The bacterial DUF779 domain-containing protein presents a mixed chemical problem. Its site spreads aromatic and aliphatic side chains across strands, a helix and loops, with charged residues and exposed backbone among them. A binder has to cover the greasy parts while leaving the polar groups a partner or access to water.

Target sequence: MVETLSILKPGPIEEFPDLVYVLKHPGTGRYGCFCHDGVHGLACFSTEGGAFRFSEWIDLSGMQSLEMSFDEAREVAKGRPMPVVALMLLDSIREPKVHFVR

The starting design is a 68-residue minibinder that meets the site mainly through helices 2 and 3.

Starting sequence: NLEKEKEMYMKEVKKIIPKRPGAKAILKFFESLLSSAIFNGISLKKVYKSFLKHLDYIAKELEREANN

Predicted complex (target, then binder):
């Protein structure tokens, strides 16, 4: 087998956009998180509309969308208590993209 | 307790969707919503009601993703 960079097949993790939206409660400072296939992650979205739709589906009343960089979102996720271990891009509800931060 | 309540709502949704195309994907997403609600401290009853309200849209989005 010829080994080249073009044949690399990383796991289910895919690139995140440079800017994401997260859900944050302005009064408590809590962030919206999602559990999928046993993995807990900070819920992230590429668009504000996606964040709004998700907040309606899970009834996250009181949460507001907050735009931040990917690096800022990583810092937020690292600061969450266990069991939060990842960023989770919920643009796809079948197969959320996952970026582990620990 | 919350895990029994989650199982109850999972059974209720299973009654509604058993013959729909994509029923497995719908159930998987609903289970994730309920698990996330437990983690976020959100009423499972409210999540169930909101899920039912948006069920047709969620099912359509799941089908769209499966076809793309």
């Amino acid at each position: 087998m010829v080994e080249t960079l073009s044949i690399l097949k990383p796991g289910p993790i895919e690139e995140f956009p440079d800017l994401v939206y997260v859900l944050k409660h302005p009064g408590t400072g809590r962030y919206g998180c999602f559990c999928h296939d046993g993995v807990h992650g900070l819920a992230c979205f590429s668009t504000e509309g996606g964040a709004f739709r998700f907040s309606e589906w899970i009834d996250l009343s009181g949460m507001q969308s907050l735009e931040m960089s990917f690096d800022e979102a990583r810092e937020v996720a690292k600061g969450r208590p266990m069991p939060v271990v990842a960023l989770m891009l919920l643009d796809s509800i079948r197969e959320p993209k996952v970026h582990f931060v620990r | 307790n919350l895990e029994k309540e989650k199982e109850m709502y999972m059974k209720e949704v299973k009654k509604i969707i058993p013959k729909r195309p994509g029923a497995k994907a719908i159930l998987k997403f609903f289970e994730s919503l309920l698990s996330s609600a437990i983690f976020n401290g959100i009423s499972l009853k409210k999540v169930y009601k909101s899920f039912l309200k948006h069920l047709d849209y969620i099912a359509k989005e799941l089908e769209r993703e499966a076809n793309n």

All structures and binding outcomes here are computed predictions, and none comes from an assay. Each mutant changes the binder and is compared with the working design, the best one up to that point.

## Mutant 1: S36T

Binder S36, in helix 2, touches target F34 and hydrogen-bonds to the backbone of target C35. In what direction, if any, would S36T move binding?

Prediction: Neither way; it stays about level. Threonine keeps both contacts, suggesting room for its extra methyl group, although binder V47 loses touch with target I58. The working design keeps serine.

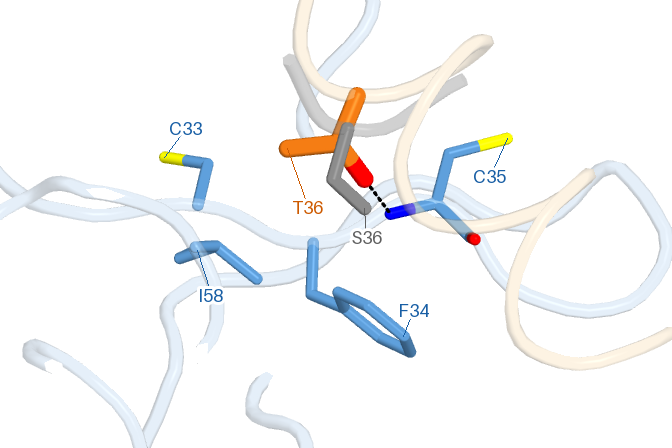
S36T beside target C33, F34, C35 and I58, with the old side chain gray, the new one orange and target residues blue. The close-ups each come from a single predicted structure, whose polar contacts are dashed; the text follows the consensus of the predictions, so the two can differ.

## Mutant 2: K28E and E65D

Binder K28, in helix 2, forms a salt bridge with target D37. E65, in helix 3, hydrogen-bonds to target S92 and the backbone of I93 and R94. Which binds more strongly, the K28E/E65D mutant or the working design?

Prediction: The working design, which stays. The mutant cannot be placed reliably. Charge repulsion at target D37 and aspartate's shorter reach are both plausible causes.

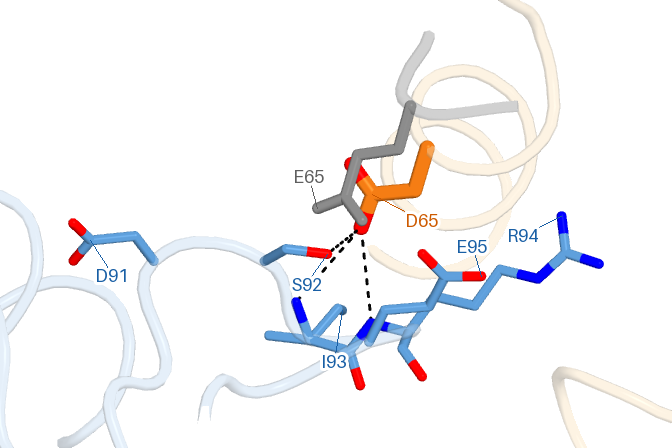
E65D beside the target loop from D91 to E95.

## Mutant 3: S50Y and L62E

In binder helix 3, S50 hydrogen-bonds to the backbone of target E56 and W57, while L62 rests against target I93 and R94. Do S50Y and L62E leave binding unchanged?

Prediction: No, it falls sharply, and the pair is dropped. No dependable complex emerges. Tyrosine may crowd the target backbone, or glutamate may bring charge into a nonpolar contact.

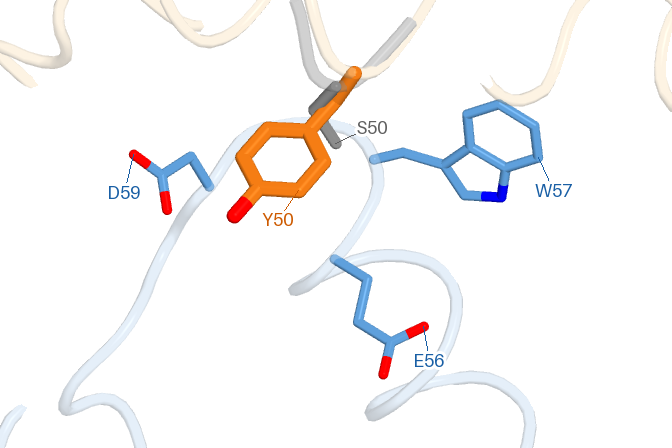
S50Y near target E56, W57 and D59.

## Mutant 4: L62Y

Binder L62 lies against target loop residues I93 and R94. Which way, if any, would L62Y move binding?

Prediction: Downward, so leucine stays. The mutant's placement is uncertain, but a large ring with a polar tip may fit this loop poorly.

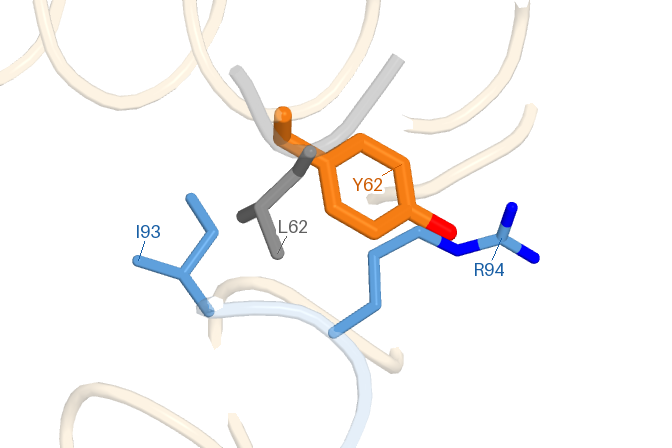
L62Y next to target I93 and R94.

## Mutant 5: N40M

Binder N40, in helix 2, hydrogen-bonds to the backbone of target C33. Rank N40M against the working design: which binds more strongly?

Prediction: The mutant appears stronger. Methionine gives up that bond and lies against target G32, C33 and L60. Its flexible, nonpolar chain probably covers this patch better than a short amide can. N40M joins the working design.

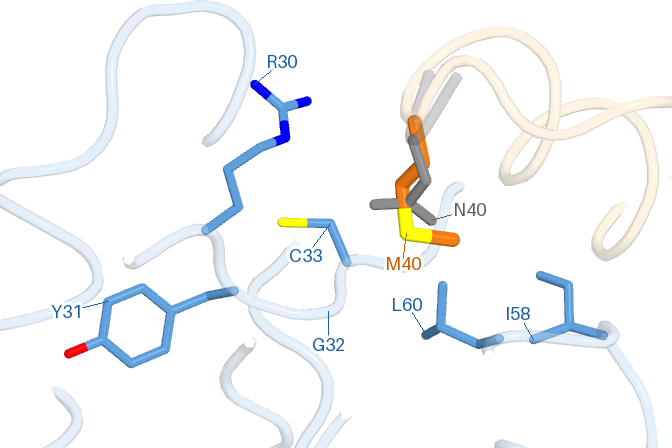
N40M among target R30, G32, C33 and L60.

## Mutant 6: S35D and S36Q

In helix 2, binder S35 touches target C35, while S36 meets target F34 and bonds to the C35 backbone. Is binding unchanged by S35D with S36Q?

Prediction: No, it drops steeply, and both serines stay. With no trustworthy structure, one can only suspect that added charge or length is hard to accommodate so close to the target strand.

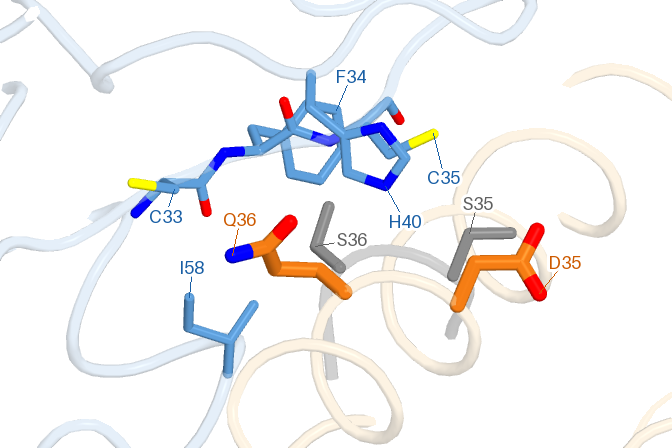
S35D and S36Q near target C33, F34, C35 and H40.

## Mutant 7: Y57E

Binder Y57, in helix 3, leans on target R53 and W57 and hydrogen-bonds to that arginine. In what direction, if any, would Y57E shift binding?

Prediction: Upward, and Y57E is carried forward. Glutamate leaves target R53 but touches and hydrogen-bonds to W57. Other contacts rearrange: binder L33 reaches target F54, while binder S32 loses its bond to target H36. A carboxylate suits tryptophan's ring NH, though the wider shift could also explain the gain.

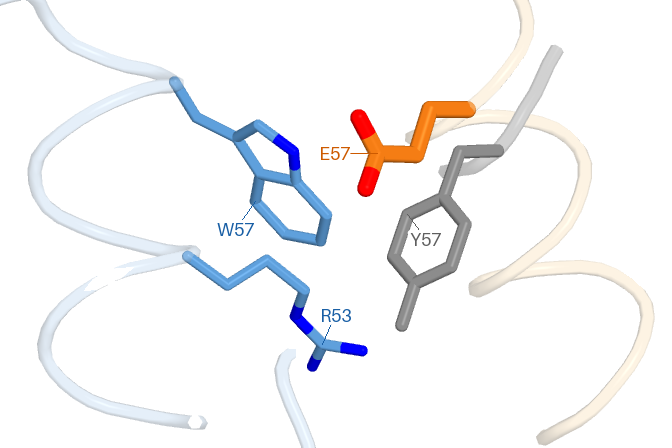
Y57E alongside target R53 and W57.

## Mutant 8: F29L and M40Q

Binder F29, in helix 2, nestles among target F34, F54, W57 and I93. Binder M40 covers target G32, C33 and L60. Which binds more strongly, the F29L/M40Q mutant or the working design?

Prediction: The working design, by a wide margin, so it stays. Leucine reaches only target I93, and glutamine only C33, where it bonds to the backbone. Lost nonpolar contact at either position could be responsible.

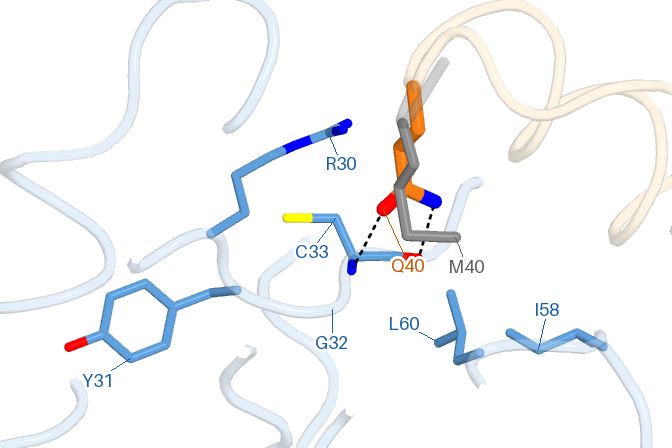
M40Q among target G32, C33 and L60.

## Mutant 9: S36K

Binder S36 sits against target F34 and bonds to the backbone of C35. Does S36K leave binding unchanged?

Prediction: No, it falls greatly, and lysine is discarded. The bound arrangement is unresolved. Since threonine is tolerated and the glutamine-containing mutant fares badly, this position probably has room only for small side chains.

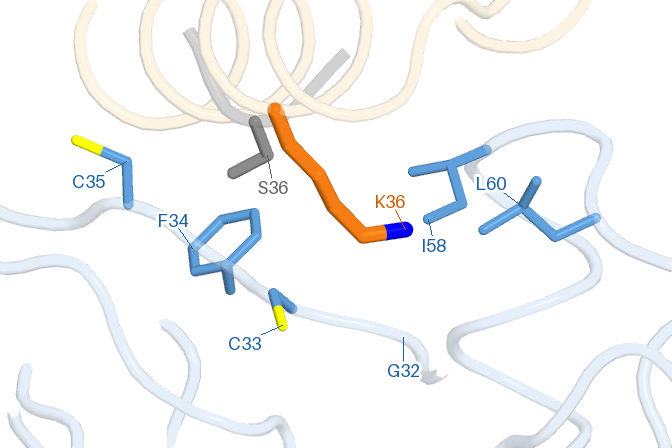
S36K near target F34, C35, I58 and L60.

## Mutant 10: L62F

Binder L62 contacts target I93 and R94. Where, if anywhere, would L62F take binding?

Prediction: Downward, and leucine remains. Phenylalanine keeps both partners, but binder I42 loses target L60. With tyrosine also unfavorable, ring bulk seems a likelier problem than the hydroxyl group.

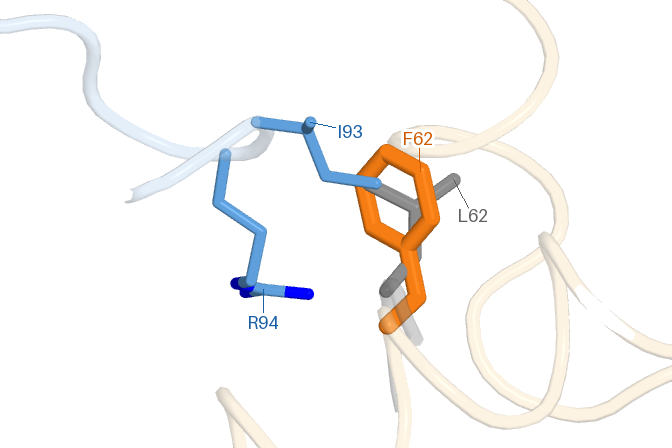
L62F beside target I93 and R94.

## Mutant 11: H54N

Binder H54, in helix 3, rests on target W57. Rank H54N against the working design: which binds more strongly?

Prediction: Neither; they look equivalent, and histidine stays. Asparagine still touches target W57, so a ring seems dispensable here. Binder S50 loses its bonds to the target backbone while binder V47 regains target I58, perhaps in compensation.

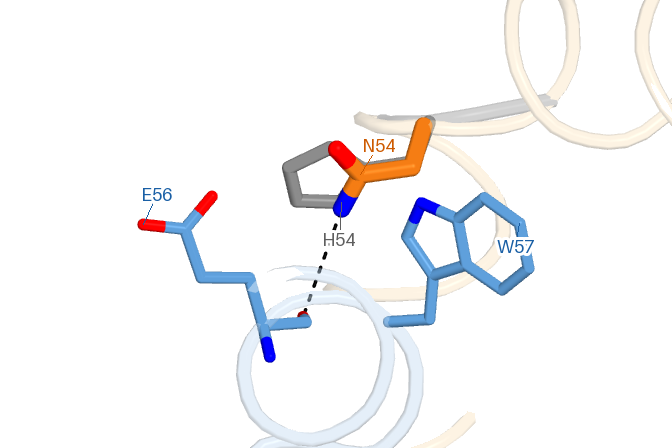
H54N next to target E56 and W57.

## Mutant 12: I58L

Binder I58, in helix 3, also presses on target W57. Does binding stay the same with I58L?

Prediction: No, it goes far down, and isoleucine is retained. Leucine touches target W57 and adds I93, but binder S32 and S50 lose bonds to the backbone of target C35 and W57, respectively. Different branching may displace the helices, although contacts are also gained and the size of the loss is not well explained.

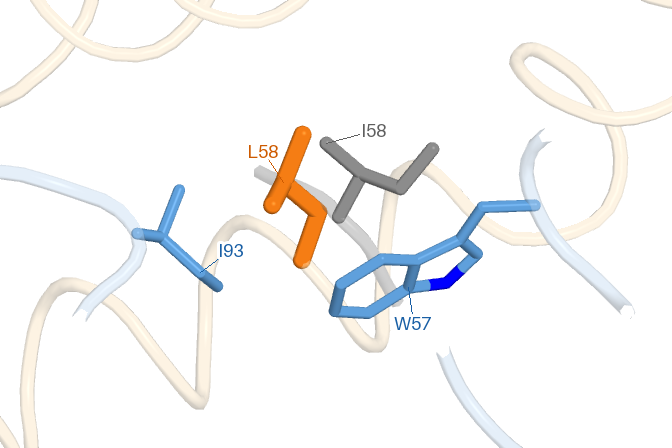
I58L with target W57 and I93.

## Mutant 13: M40W and H54Y

Binder M40 covers target G32, C33 and L60, and its backbone bonds to target R30. Binder H54 touches target W57. In what direction, if any, would M40W with H54Y move binding?

Prediction: Downward, so neither is kept. Tryptophan adds target I58 and a bond to the C33 backbone but loses R30. Tyrosine adds target E56, and binder L33 loses target F54. The larger rings may reach more surface at the expense of fit.

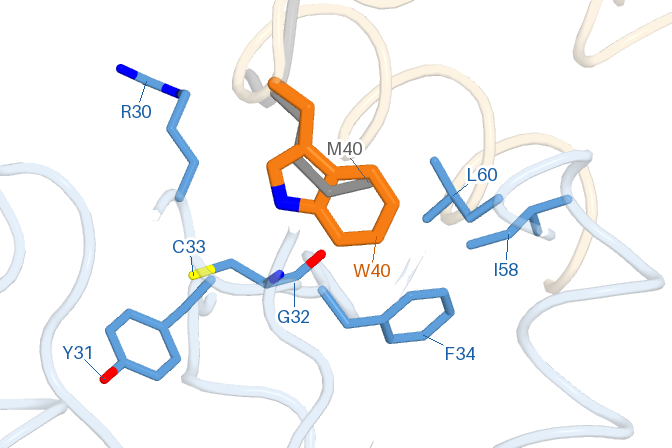
M40W among target R30, G32, C33, I58 and L60.

## Mutant 14: P18K and K46R

Binder P18, in helix 1, has no lasting contact with the target, and K46, in helix 3, only grazes target D59. Which binds more strongly, the P18K/K46R mutant or the working design?

Prediction: The mutant appears stronger, and both changes are adopted. Arginine forms a salt bridge with target D59 and a hydrogen bond to S61, while the new lysine finds no steady partner. Arginine's broad charged group offers a ready explanation, but replacing proline could also stabilize helix 1.

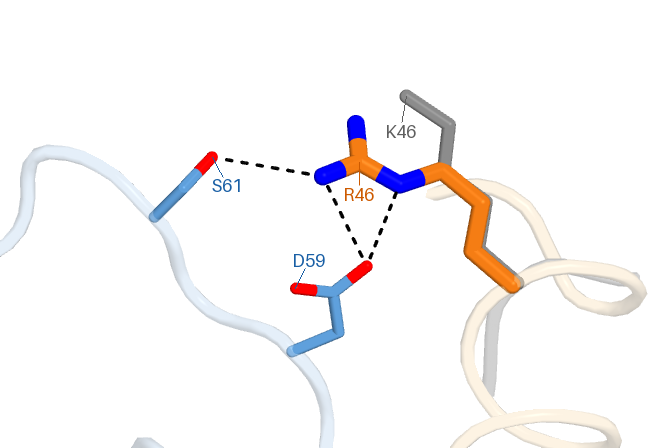
K46R near target D59 and S61.

## Mutant 15: K28Y and S32M

In helix 2, binder K28 pairs with target D37, and S32 touches target F34 while bonding to the C35 backbone. Do K28Y and S32M leave binding unchanged?

Prediction: No, it declines sharply, and both are set aside. Tyrosine meets target H36 and trades the D37 salt bridge for a hydrogen bond. Methionine reaches target H36 and F54 but forfeits the backbone bond. Either lost polar interaction could matter.

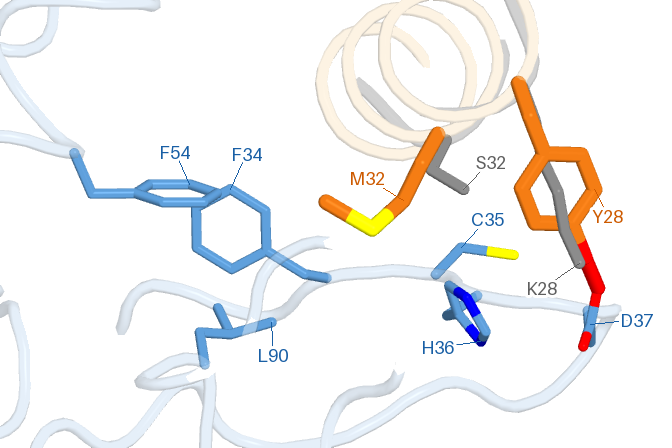
K28Y and S32M around target F34, C35, H36, D37 and F54.

## Mutant 16: F39Y and E57D

Binder F39, in helix 2, sits among target C33, H40, P83 and V84. Binder E57 hydrogen-bonds to target W57. Which way, if any, would F39Y with E57D move binding?

Prediction: It stays roughly put, and the working design stands. Tyrosine keeps the ring's contacts and adds a bond to the backbone of target P81, while the shorter aspartate scarcely reaches target W57. The effects may cancel, or both may be small.

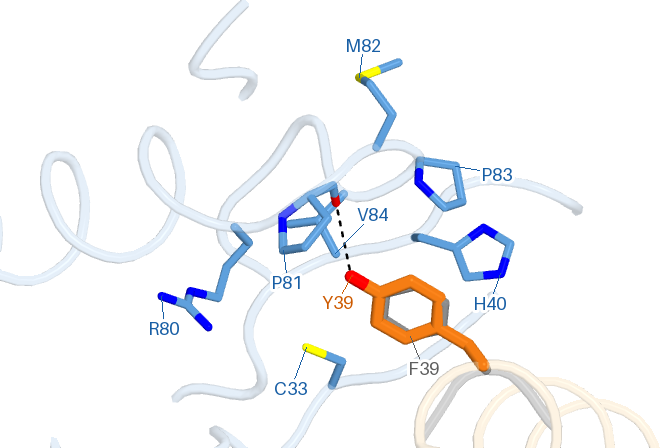
F39Y among target C33, H40, P81, P83 and V84.

## Mutant 17: S32M

Binder S32 touches target F34 and bonds to the backbone of C35. Rank S32M alone against the working design: which binds more strongly?

Prediction: The working design, by far, so serine stays. Methionine contacts target F34 and H36, but the backbone bond disappears and binder F29 loses target F34. This change suffices for a large loss without K28Y, probably through crowding and the missing hydroxyl.

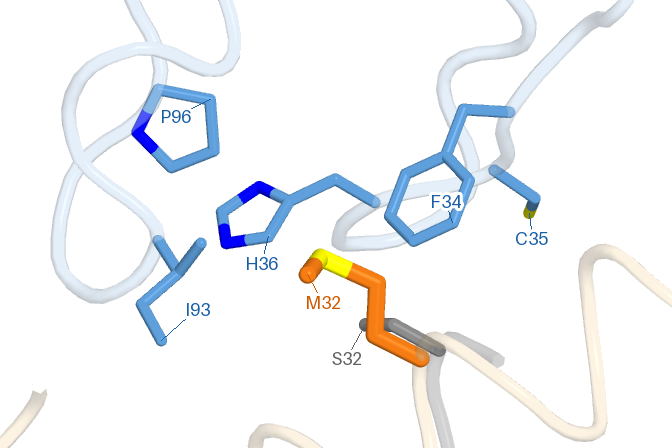
S32M beside target F34, C35 and H36.

## Mutant 18: S36T and E61Q

Binder S36 meets target F34 and the C35 backbone. Binder E61, in helix 3, touches target R53, W57 and I93, forming a salt bridge with the arginine. Is binding unchanged by S36T with E61Q?

Prediction: No, it goes up, and both changes are kept. Threonine adds target I58 to serine's contacts, glutamine retains only target I93, and binder S32 regains its bond to target H36. S36T alone is neutral in mutant 1, hinting that removing charge near nonpolar residues helps. The surrounding design differs, however, so neither change can take the credit.

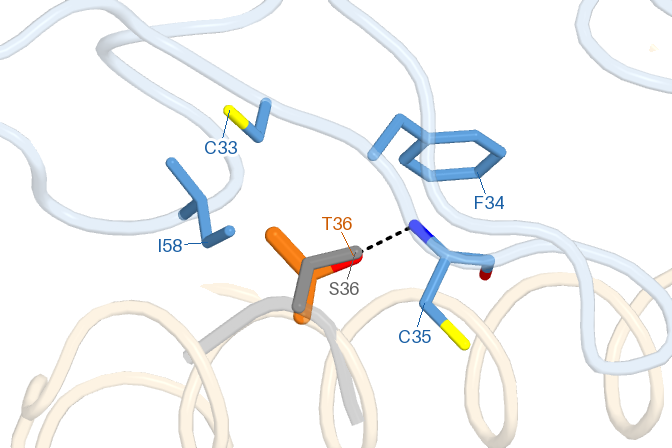
S36T with target C33, F34, C35 and I58.

## Mutant 19: F29L and E65D

Binder F29 contacts target F34, W57 and I93, while binder E65 bonds along target S92 to R94. In what direction, if any, would F29L with E65D move binding?

Prediction: Steeply downward, so neither is adopted. Leucine loses target W57, and aspartate keeps its backbone bonds but loses the hydrogen bond to target S92. Both may be too short, though neither is tested alone.

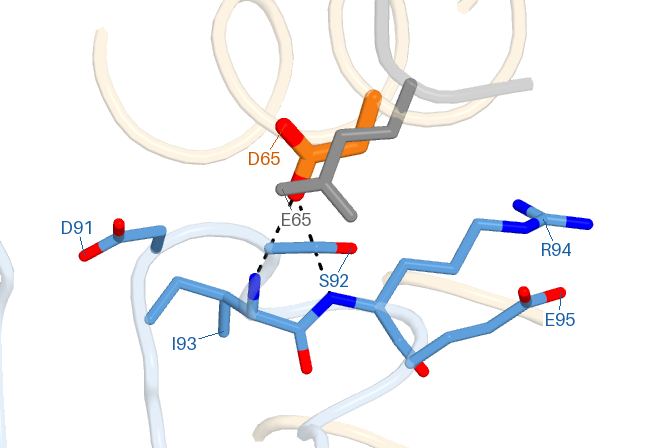
E65D next to target S92, I93 and R94.

## What the target wants

The best design overall is mutant 18, which carries P18K, S36T, N40M, K46R, Y57E and E61Q. It is predicted to bind far better than the start, and its interface is modelled with confidence.

Final sequence: NLEKEKEMYMKEVKKIIKKRPGAKAILKFFESLLSTAIFMGISLKRVYKSFLKHLDEIAKQLEREANN

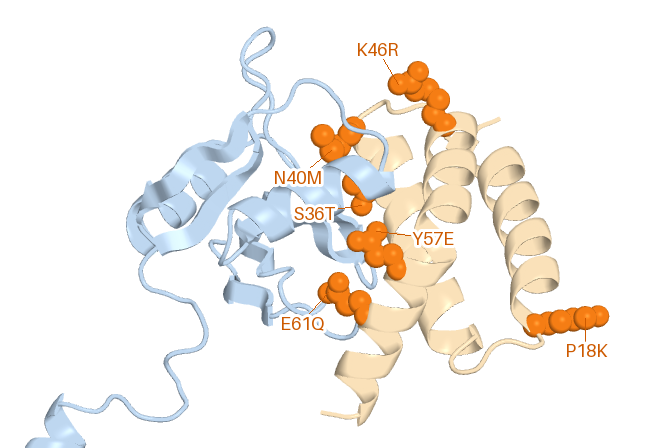
The final complex, with the target pale blue, the binder pale orange and side chains that differ from the start as orange spheres.

The predictions favor closely fitted nonpolar side chains on the binder: methionine at 40 against target G32, C33 and L60, isoleucine at 58 against target W57, and leucine at 62 against target I93 and R94. The favored design also keeps aromatic rings at 29, spanning target F34, W57 and I93, and at 39, beside target P83 and V84. At binder positions 32 and 36, small hydroxyl side chains that bond to the target C35 backbone fare best.

Around this core, the predictions favor complementary polar partners: binder K28 for target D37, R46 for target D59, E57 for target W57, and E65 for the target loop at S92 to R94, along with a neutral Q61. Of these, only E57 is supported by a single change.

The predictions argue against long side chains at binder positions 32 and 36, aromatic rings at 62, and even the modest switch to leucine at 58. Paired changes also cast doubt on shortening 29 or 65, placing acids at 28, 35 or 62, and adding large rings at 40 or 50. Here, touching more of the target is no guarantee of stronger predicted binding.